# Editing a minibinder against a Methanoregula protein

The target is a putative transcriptional regulator from Methanoregula, possibly just one domain of it.

Target sequence: MIEKTIHLFTDKEEEFINLLVRIGTKQTIAKTLVLFARLKTATSYDIEHGADLRQPEVSVAVKYLERKGWIENRESVTPNKGRPIKIWTLKVPFKNILDAISREKQGELKARIEMIGKVRNFA

Starting binder, 67 residues in three helices: DPMTPEQLSKSPEFLSALSKLRTLFAVQEGVEALEEMMAKIEGFQGNPAVDREIDKRLSTLEDLAKQ

The predicted pose of the binder on its target:
Amino acid sequence: MIEKTIHLFTDKEEEFINLLVRIGTKQTIAKTLVLFARLKTATSYDIEHGADLRQPEVSVAVKYLERKGWIENRESVTPNKGRPIKIWTLKVPFKNILDAISREKQGELKARIEMIGKVRNFA
Amino acid sequence: DPMTPEQLSKSPEFLSALSKLRTLFAVQEGVEALEEMMAKIEGFQGNPAVDREIDKRLSTLEDLAKQ
């Protein structure tokens, strides 16, 4: 019997996730960001299944992204159950999110490069 | 509009972001290598060959970090 592997992310998406992690973004956040880049709007169920995350991981990820101002909650009331579901949507373009992450890391690296130069000059 | 994984992987915006991440990671690796090298070079601050190599790497990293 041949086992079939299910790939949730393409090779390029996996590289993107891995690079984000290597420069300091948690893996759950990185996976969630790629999902939002595709979907723009997602329920917690969409994130759980689209990124293969458990509900507590989804909760932590969306709270982080909401605090950063990158996604927002757009509740919708389902008359069927009386409990609203949370619908999350990008508040800013995905490009702006990546620019913010990149700019923060670039500033850190630039400061470290300058420190190396200063140490050399104060011999 | 929603995209498939394949559509996102080919989009110019995503590929540009991926390219920026590749550059940032390369700079980080280079910075860490230099930091490690300088931590190990004790008493050799006057070596011209080491100084030239460090200067070359710093110049390269400074250029890449501006992108």
């Amino acid at each position: 019997m041949i086992e079939k592997t299910i790939h949730l992310f393409t090779d390029k998406e996996e590289e993107f996730i891995n690079l984000l992690v290597r420069i300091g973004t948690k893996q759950t956040i990185a996976k969630t960001l790629v999902l939002f880049a595709r979907l723009k709007t997602a329920t917690s169920y969409d994130i759980e299944h689209g990124a293969d995350l458990r509900q507590p991981e989804v909760s932590v990820a969306v709270k982080y992204l909401e605090r950063k101002g990158w996604i927002e909650n757009r509740e919708s009331v389902t008359p069927n159950k009386g409990r609203p579901i949370k619908i999350w949507t990008l508040k800013v373009p995905f490009k702006n999110i990546l620019d913010a992450i990149s700019r923060e890391k670039q500033g850190e690296l630039k400061a470290r490069i300058e420190m190396i130069g200063k140490v050399r000059n104060f011999a | 509009d929603p995209m498939t994984p394949e559509q996102l992987s080919k989009s110019p915006e995503f590929l540009s972001a991926l390219s920026k991440l590749r550059t940032l990671f390369a700079v980080q690796e280079g910075v860490e290598a230099l930091e490690e090298m300088m931590a190990k070079i004790e008493g050799f601050q006057g070596n011209p060959a080491v100084d030239r190599e460090i200067d070359k790497r710093l110049s390269t990293l400074e250029d890449l970090a501006k992108q």

The mostly helical site runs from a hydrophobic patch around target Phe16, Leu19 and Leu98 to target Ile113, Ile116 and Arg120, with charged residues alongside. All structures and binding effects here come from computational prediction rather than laboratory testing.

Every edit is to the binder. Each mutant is built from and compared with the incumbent, the best design so far.

## Pro5Asn and Lys20Arg

Pro5 in helix 1 touches target Arg38; Lys20 in helix 2 forms a salt bridge with target Asp99. Would these edits strengthen binding?

Prediction: No, it stays about the same. Both contacts survive, probably making the added hydrogen bonds, Asn5 to target Leu8's backbone and Arg20 to target Gln106, dispensable.

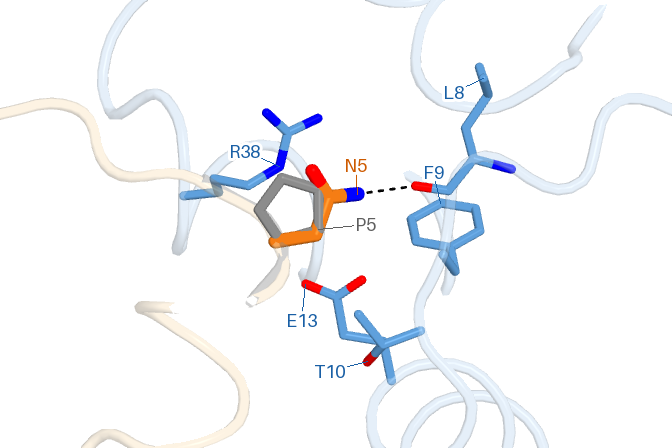
Pro5Asn near target Leu8 and Arg38, with old side chains gray, new ones orange and target residues blue. In every panel, a dashed line is a polar contact in that particular model; the text counts only contacts that most of the models share.

## Met38Glu and Leu58Val

Met38 in helix 2 covers target Ile116, Val119 and Arg120; Leu58 in helix 3 meets target Ile116. How does binding shift, if at all?

Prediction: It hardly shifts. Glu38 keeps only Val119 and Val58 grazes the target, suggesting neither original side chain is essential.

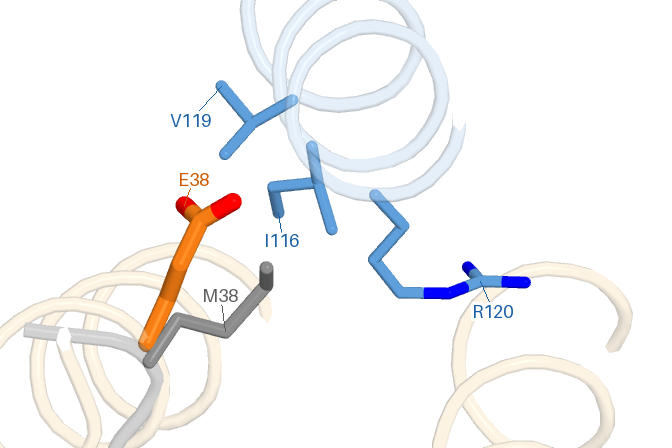
Met38Glu with target Ile116, Val119 and Arg120.

## Phe14His and Arg22Glu

In helix 2, Phe14 lies against target Lys12, Glu13 and Phe16, while Arg22 pairs with target Glu15 near target Lys12. Does this mutant outbind the incumbent?

Prediction: No, binding weakens. His14 touches only target Phe94, and Glu22 meets target Leu19 without a salt bridge. Lost hydrophobic cover or lost charge pairing could be responsible.

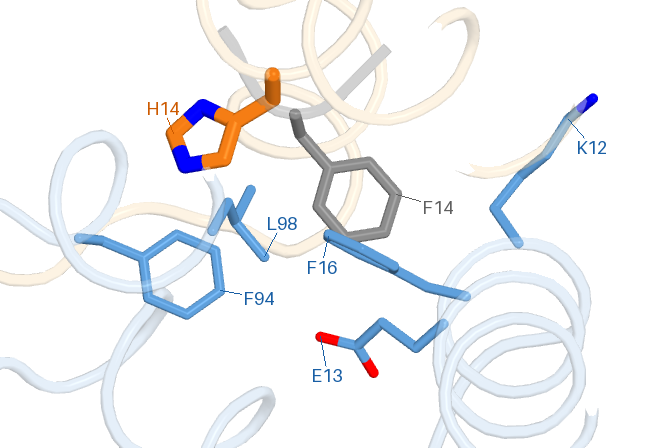
Phe14His with target Lys12, Phe16 and Phe94.

## Glu13Asp and Met38Asn

Binder Glu13 in helix 2 hydrogen-bonds to target Lys95's backbone; Met38 covers target Ile116, Val119 and Arg120. Would the mutant bind better or worse?

Prediction: Neither, it should be similar. Asp13 makes no lasting contact and Asn38 only brushes Val119, so both positions seem peripheral.

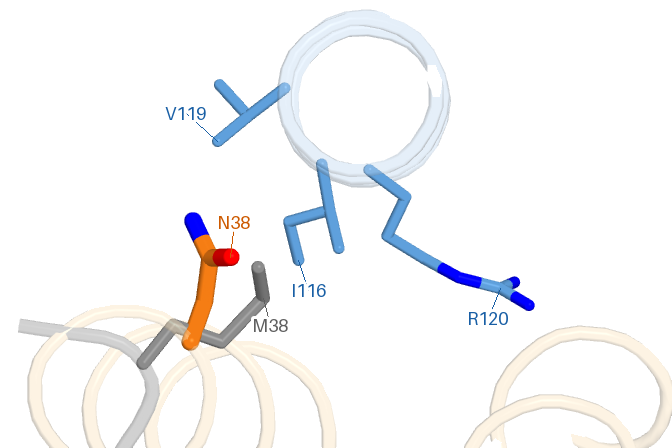
Met38Asn with target Ile116, Val119 and Arg120.

## Phe14Tyr and Leu18Phe

Helix 2 neighbors Phe14 and Leu18 both touch target Lys12 and Phe16. Would these edits tighten or loosen the grip?

Prediction: Loosen it. Tyr14 hydrogen-bonds to Lys12's backbone and Phe18 reaches target Leu19, but binder Ser9 and Glu13 lose their hydrogen bonds. The added bulk may disturb a close fit.

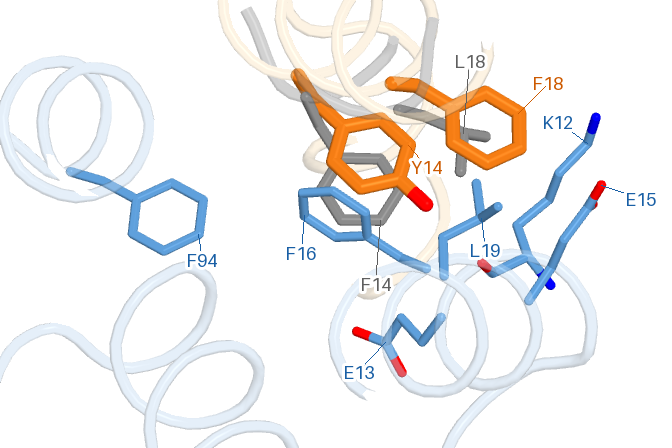
Leu18Phe and Phe14Tyr with target Lys12, Phe16 and Leu19.

## Glu35Arg and Leu58Gln

Glu35 in helix 2 pairs with target Arg112 and, like Leu58, touches target Ile116. Is the change enhancing, neutral or detrimental?

Prediction: Neutral. Arg35 loses the salt bridge but keeps Ile116, and Gln58 moves to target Ile113. That ion pair apparently contributes little.

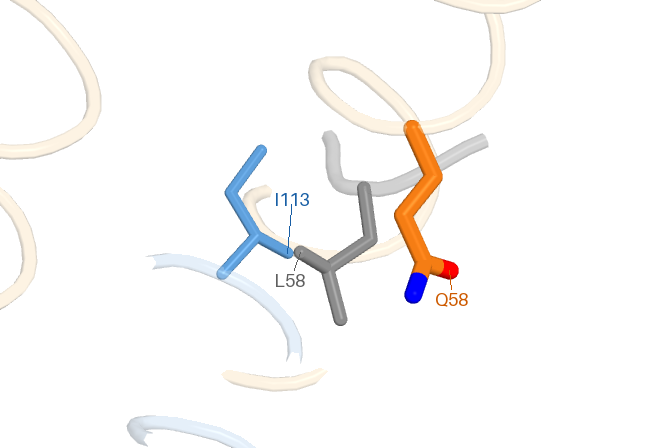
Leu58Gln with target Ile113, the old binder overlaid on the new pose.

## Glu6Pro and Leu61Pro

Glu6 in helix 1 grazes target Thr10; Leu61 in helix 3 rests on target Ile113. Would binding get stronger?

Prediction: No, it weakens instead. Neither proline holds a contact, and binder Leu58 and Glu62 lose theirs. Proline lacks the backbone hydrogen a helix needs, so distortion is plausible.

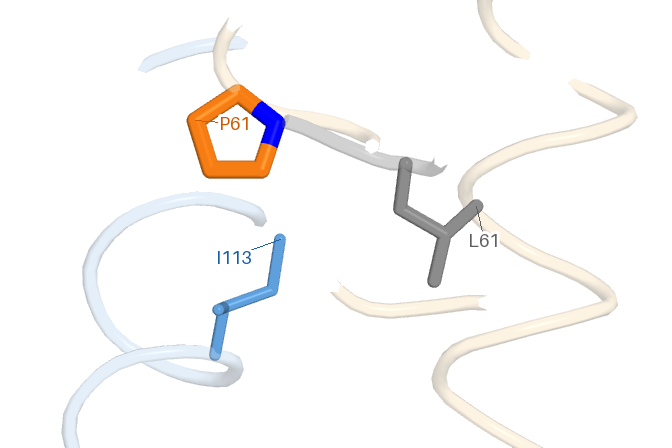
Leu61Pro with target Ile113, old and new poses overlaid.

## Leu15Ile and Glu62Arg

Leu15 in helix 2 touches target Lys12; Glu62 in helix 3 touches target Ile113. Which way does binding shift, if any?

Prediction: It stays about level. Both replacements merely skim the target, suggesting these are edge contacts.

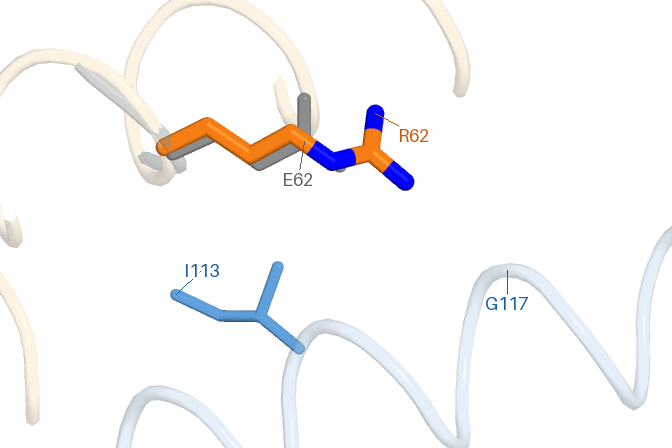
Glu62Arg with target Ile113 and Gly117.

## Ser9Trp and Val31His

Ser9 in helix 1 hydrogen-bonds to target Thr10; Val31 in helix 2 sits against target Arg112 and Ile113. Does stronger binding result?

Prediction: No, binding weakens greatly. Trp9 trades the hydrogen bond for contact with target Lys12. His31 meets target Leu109 and Ile113, while binder Leu61 and Glu62 leave Ile113. Either large ring may crowd a spot suited to small residues.

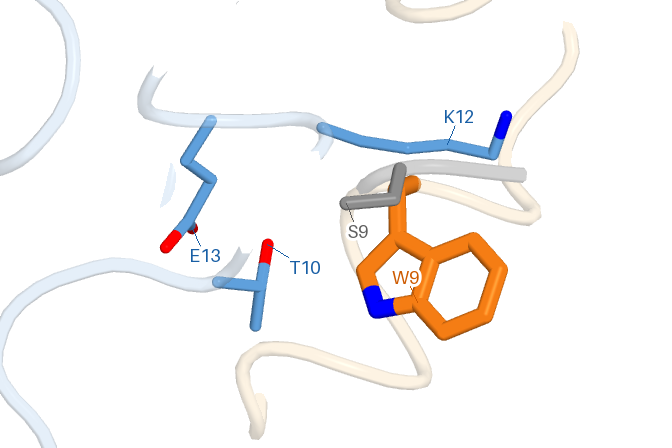
Ser9Trp with target Thr10, Lys12 and Glu13.

## Leu24Val and Phe25Val

Midway along helix 2, Leu24 touches target Ser102 and Gln106, and Phe25 touches target Leu19 and Arg22. Is binding better or worse afterward?

Prediction: Neither. Val24 meets target Lys105 and Gln106, and Val25 keeps both partners, so smaller side chains seem sufficient.

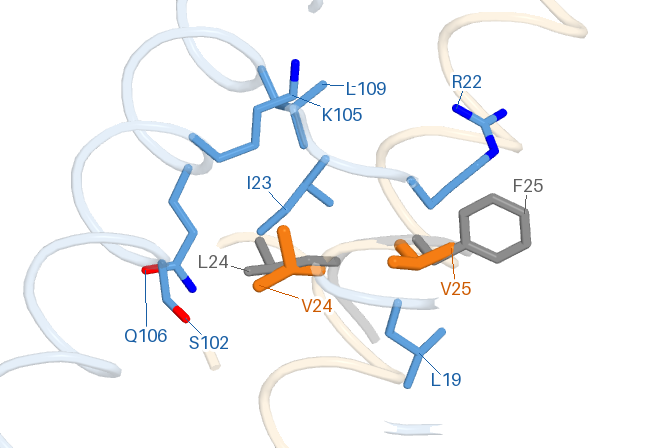
Leu24Val and Phe25Val with target Leu19, Arg22, Lys105 and Gln106.

## Leu8Phe and Ile54Met

Binder Leu8 in helix 1 contacts target Glu13, Ala37 and Arg38; Ile54 in helix 3 contacts target Arg120. Does the grip tighten or loosen?

Prediction: Neither, likely. Met54 keeps Arg120, and Phe8 adds target Val34 and Phe94. The contacts don't explain why this brings no gain.

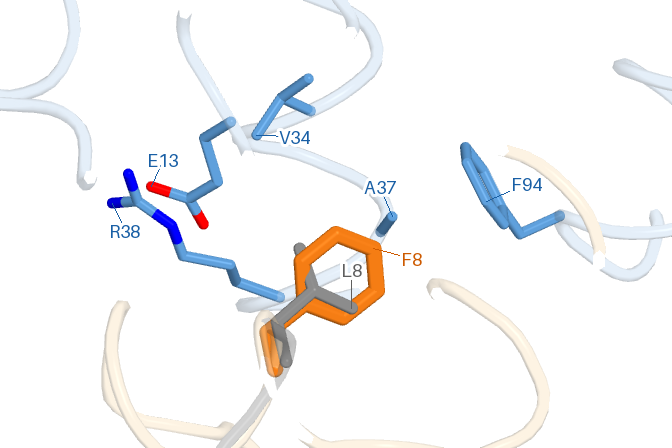
Leu8Phe with target Val34, Ala37, Arg38 and Phe94.

## Phe25Gln and Glu62Gln

Phe25 lies on target Leu19 and Arg22, and Glu62 on target Ile113. Enhancing, neutral or detrimental?

Prediction: Neutral. The glutamines keep those partners, suggesting that neither the ring nor the charge is required.

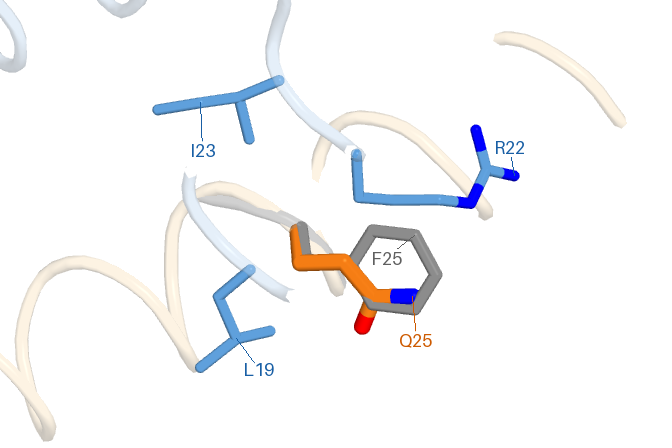
Phe25Gln with target Leu19, Arg22 and Ile23.

## Leu8Phe and Ala65Ser

Binder Leu8 touches target Glu13, Ala37 and Arg38; the backbone of Ala65 in helix 3 hydrogen-bonds to target Gln106. Would binding strengthen?

Prediction: No, it stays about the same. Phe8 again reaches target Val34 and Phe94, while Ser65 loses a hydrogen bond that probably matters little so near the chain's end.

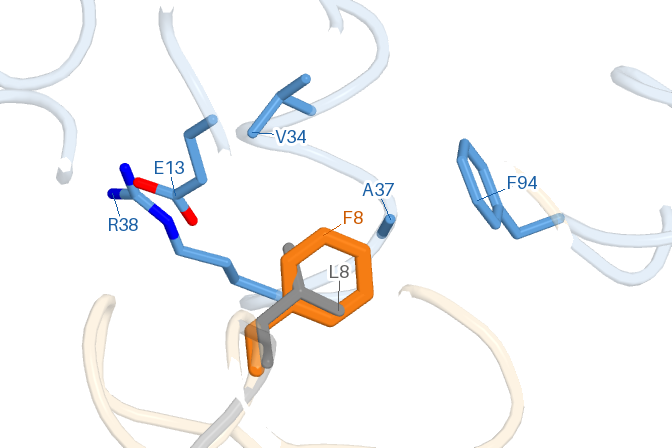
Leu8Phe with target Glu13, Val34 and Phe94.

## Glu6Gln and Leu58Glu

Glu6 brushes target Thr10, and Leu58 meets target Ile116. How does binding shift, if at all?

Prediction: It doesn't noticeably. Gln6 stays marginal and Glu58 moves to target Ile113. Position 58 may be exposed enough to accommodate a charge.

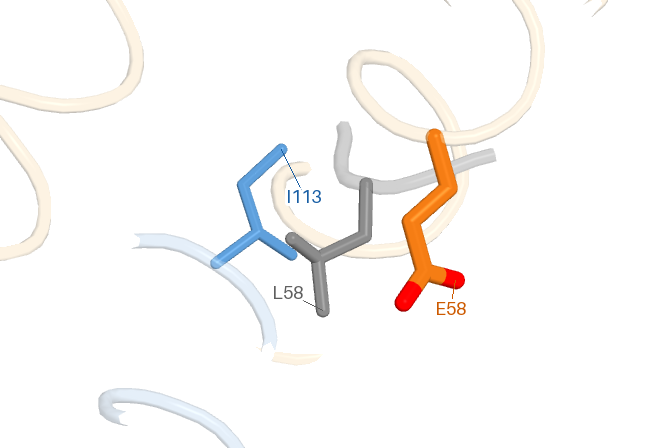
Leu58Glu with target Ile113, old and new poses overlaid.

## Met38Phe and Asp55Trp

Met38 covers target Ile116, Val119 and Arg120; Asp55 in helix 3 forms a salt bridge with that arginine. Does this mutant outbind the incumbent?

Prediction: No, it roughly matches it. Phe38 keeps the same partners, and Trp55 leans on Arg120, perhaps offsetting the lost ion pair.

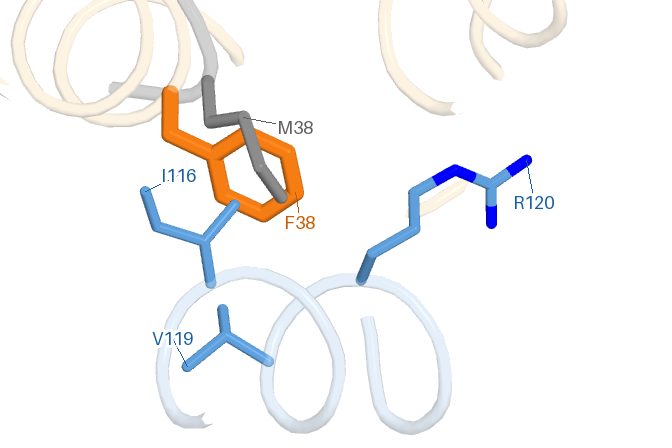
Met38Phe with target Ile116, Val119 and Arg120.

## Pro5Ile and Leu18Glu

Pro5 touches target Arg38; Leu18 touches target Lys12, Glu15 and Phe16. Would binding be better or worse?

Prediction: Worse, apparently. Ile5 moves toward target Phe16 and Phe94, binder Met3 and Leu8 lose target Arg38, and Glu18 retains only Phe16. A displaced helix 1, or a carboxylate near target Glu15, may be the cause.

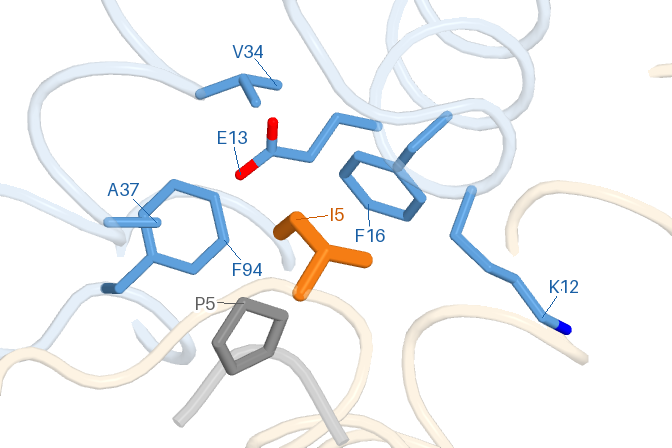
Pro5Ile with target Phe16, Val34 and Phe94, old and new poses overlaid.

## Glu13Trp and Leu24Gln

Binder Glu13 hydrogen-bonds to target Lys95's backbone; Leu24 touches target Ser102 and Gln106. Tighter or looser?

Prediction: Neither, likely. Trp13 settles on target Phe94 and Gln24 hydrogen-bonds to Ser102, possibly exchanges of similar value.

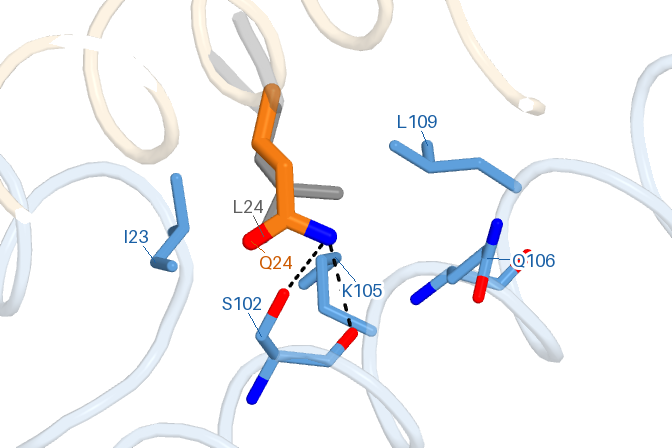
Leu24Gln with target Ser102, Lys105 and Gln106.

## Leu8Val and Asp51Glu

Binder Leu8 contacts target Glu13, Ala37 and Arg38; Asp51 in helix 3 grazes target Arg120. Enhancing, neutral or detrimental?

Prediction: Enhancing. Val8 keeps Ala37 and Arg38, while Glu51 and binder Phe44 now lie against Arg120. Glutamate's longer reach toward the positive charge may help, though neither edit is tested alone. This mutant becomes the incumbent, and both edits carry forward.

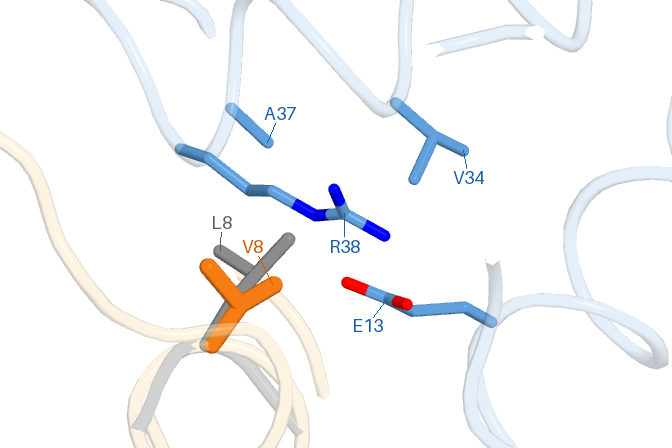
Leu8Val with target Glu13, Ala37 and Arg38.

## Ile41Gly and Gln45Phe

In the loop between helices 2 and 3, Ile41 has no lasting target contact. Gln45 hydrogen-bonds to the backbone of target Arg120 and Phe122 and touches target Ala123. Would binding strengthen?

Prediction: Yes, it gets stronger. Phe45 covers target Val119, Arg120 and Ala123, and binder Phe44 gains target Ile116, although binder Asp55 loses its salt bridge. Gly41 stays clear of the target. Aromatic cover, a more flexible loop or both may explain the gain. This mutant becomes the incumbent.

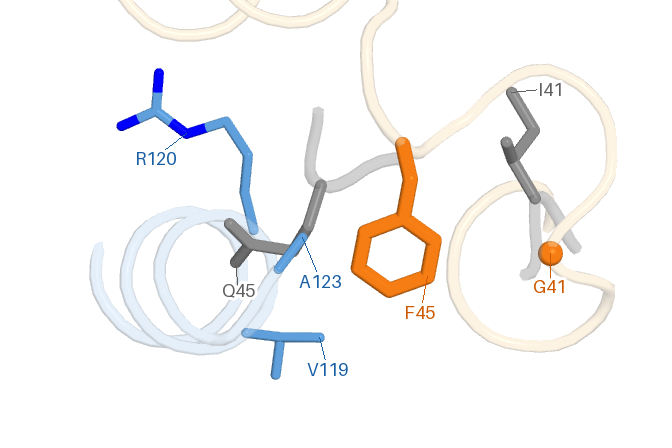
Gln45Phe and Ile41Gly with target Val119, Arg120 and Ala123, old and new poses overlaid.

## What this target wants from a binder

The best design carries Leu8Val, Ile41Gly, Gln45Phe and Asp51Glu. It is predicted to bind better than the start, with a confidently modelled interface.

Final sequence: DPMTPEQVSKSPEFLSALSKLRTLFAVQEGVEALEEMMAKGEGFFGNPAVEREIDKRLSTLEDLAKQ

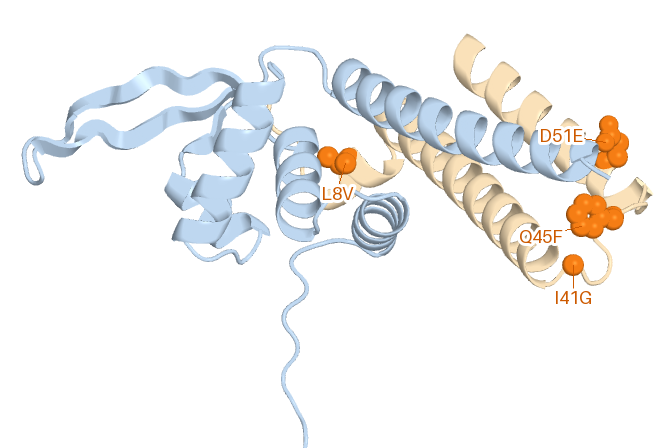
The final complex, target pale blue and binder pale orange, with changed side chains as orange spheres.

The predictions favor a hydrophobic face on helix 2, with binder Phe14, Leu18 and the untested Leu21 around target Phe16. They also favor keeping small Ser9 and Val31, and the salt bridge from binder Arg22 to target Glu15. At the site's far end they favor binder Phe44 and Phe45 over target Ile116, Val119 and Arg120, with binder Glu51 pairing with that arginine, alongside Val8 and Gly41.

Binder positions 13, 24, 25, 38, 58 and 62 appear tolerant of varied side chains. The predictions argue against large rings at binder positions 9 and 31, polar or bulkier replacements at 14 and 18, and new prolines inside helices. Because every mutant carries two edits, each single-position preference remains an inference.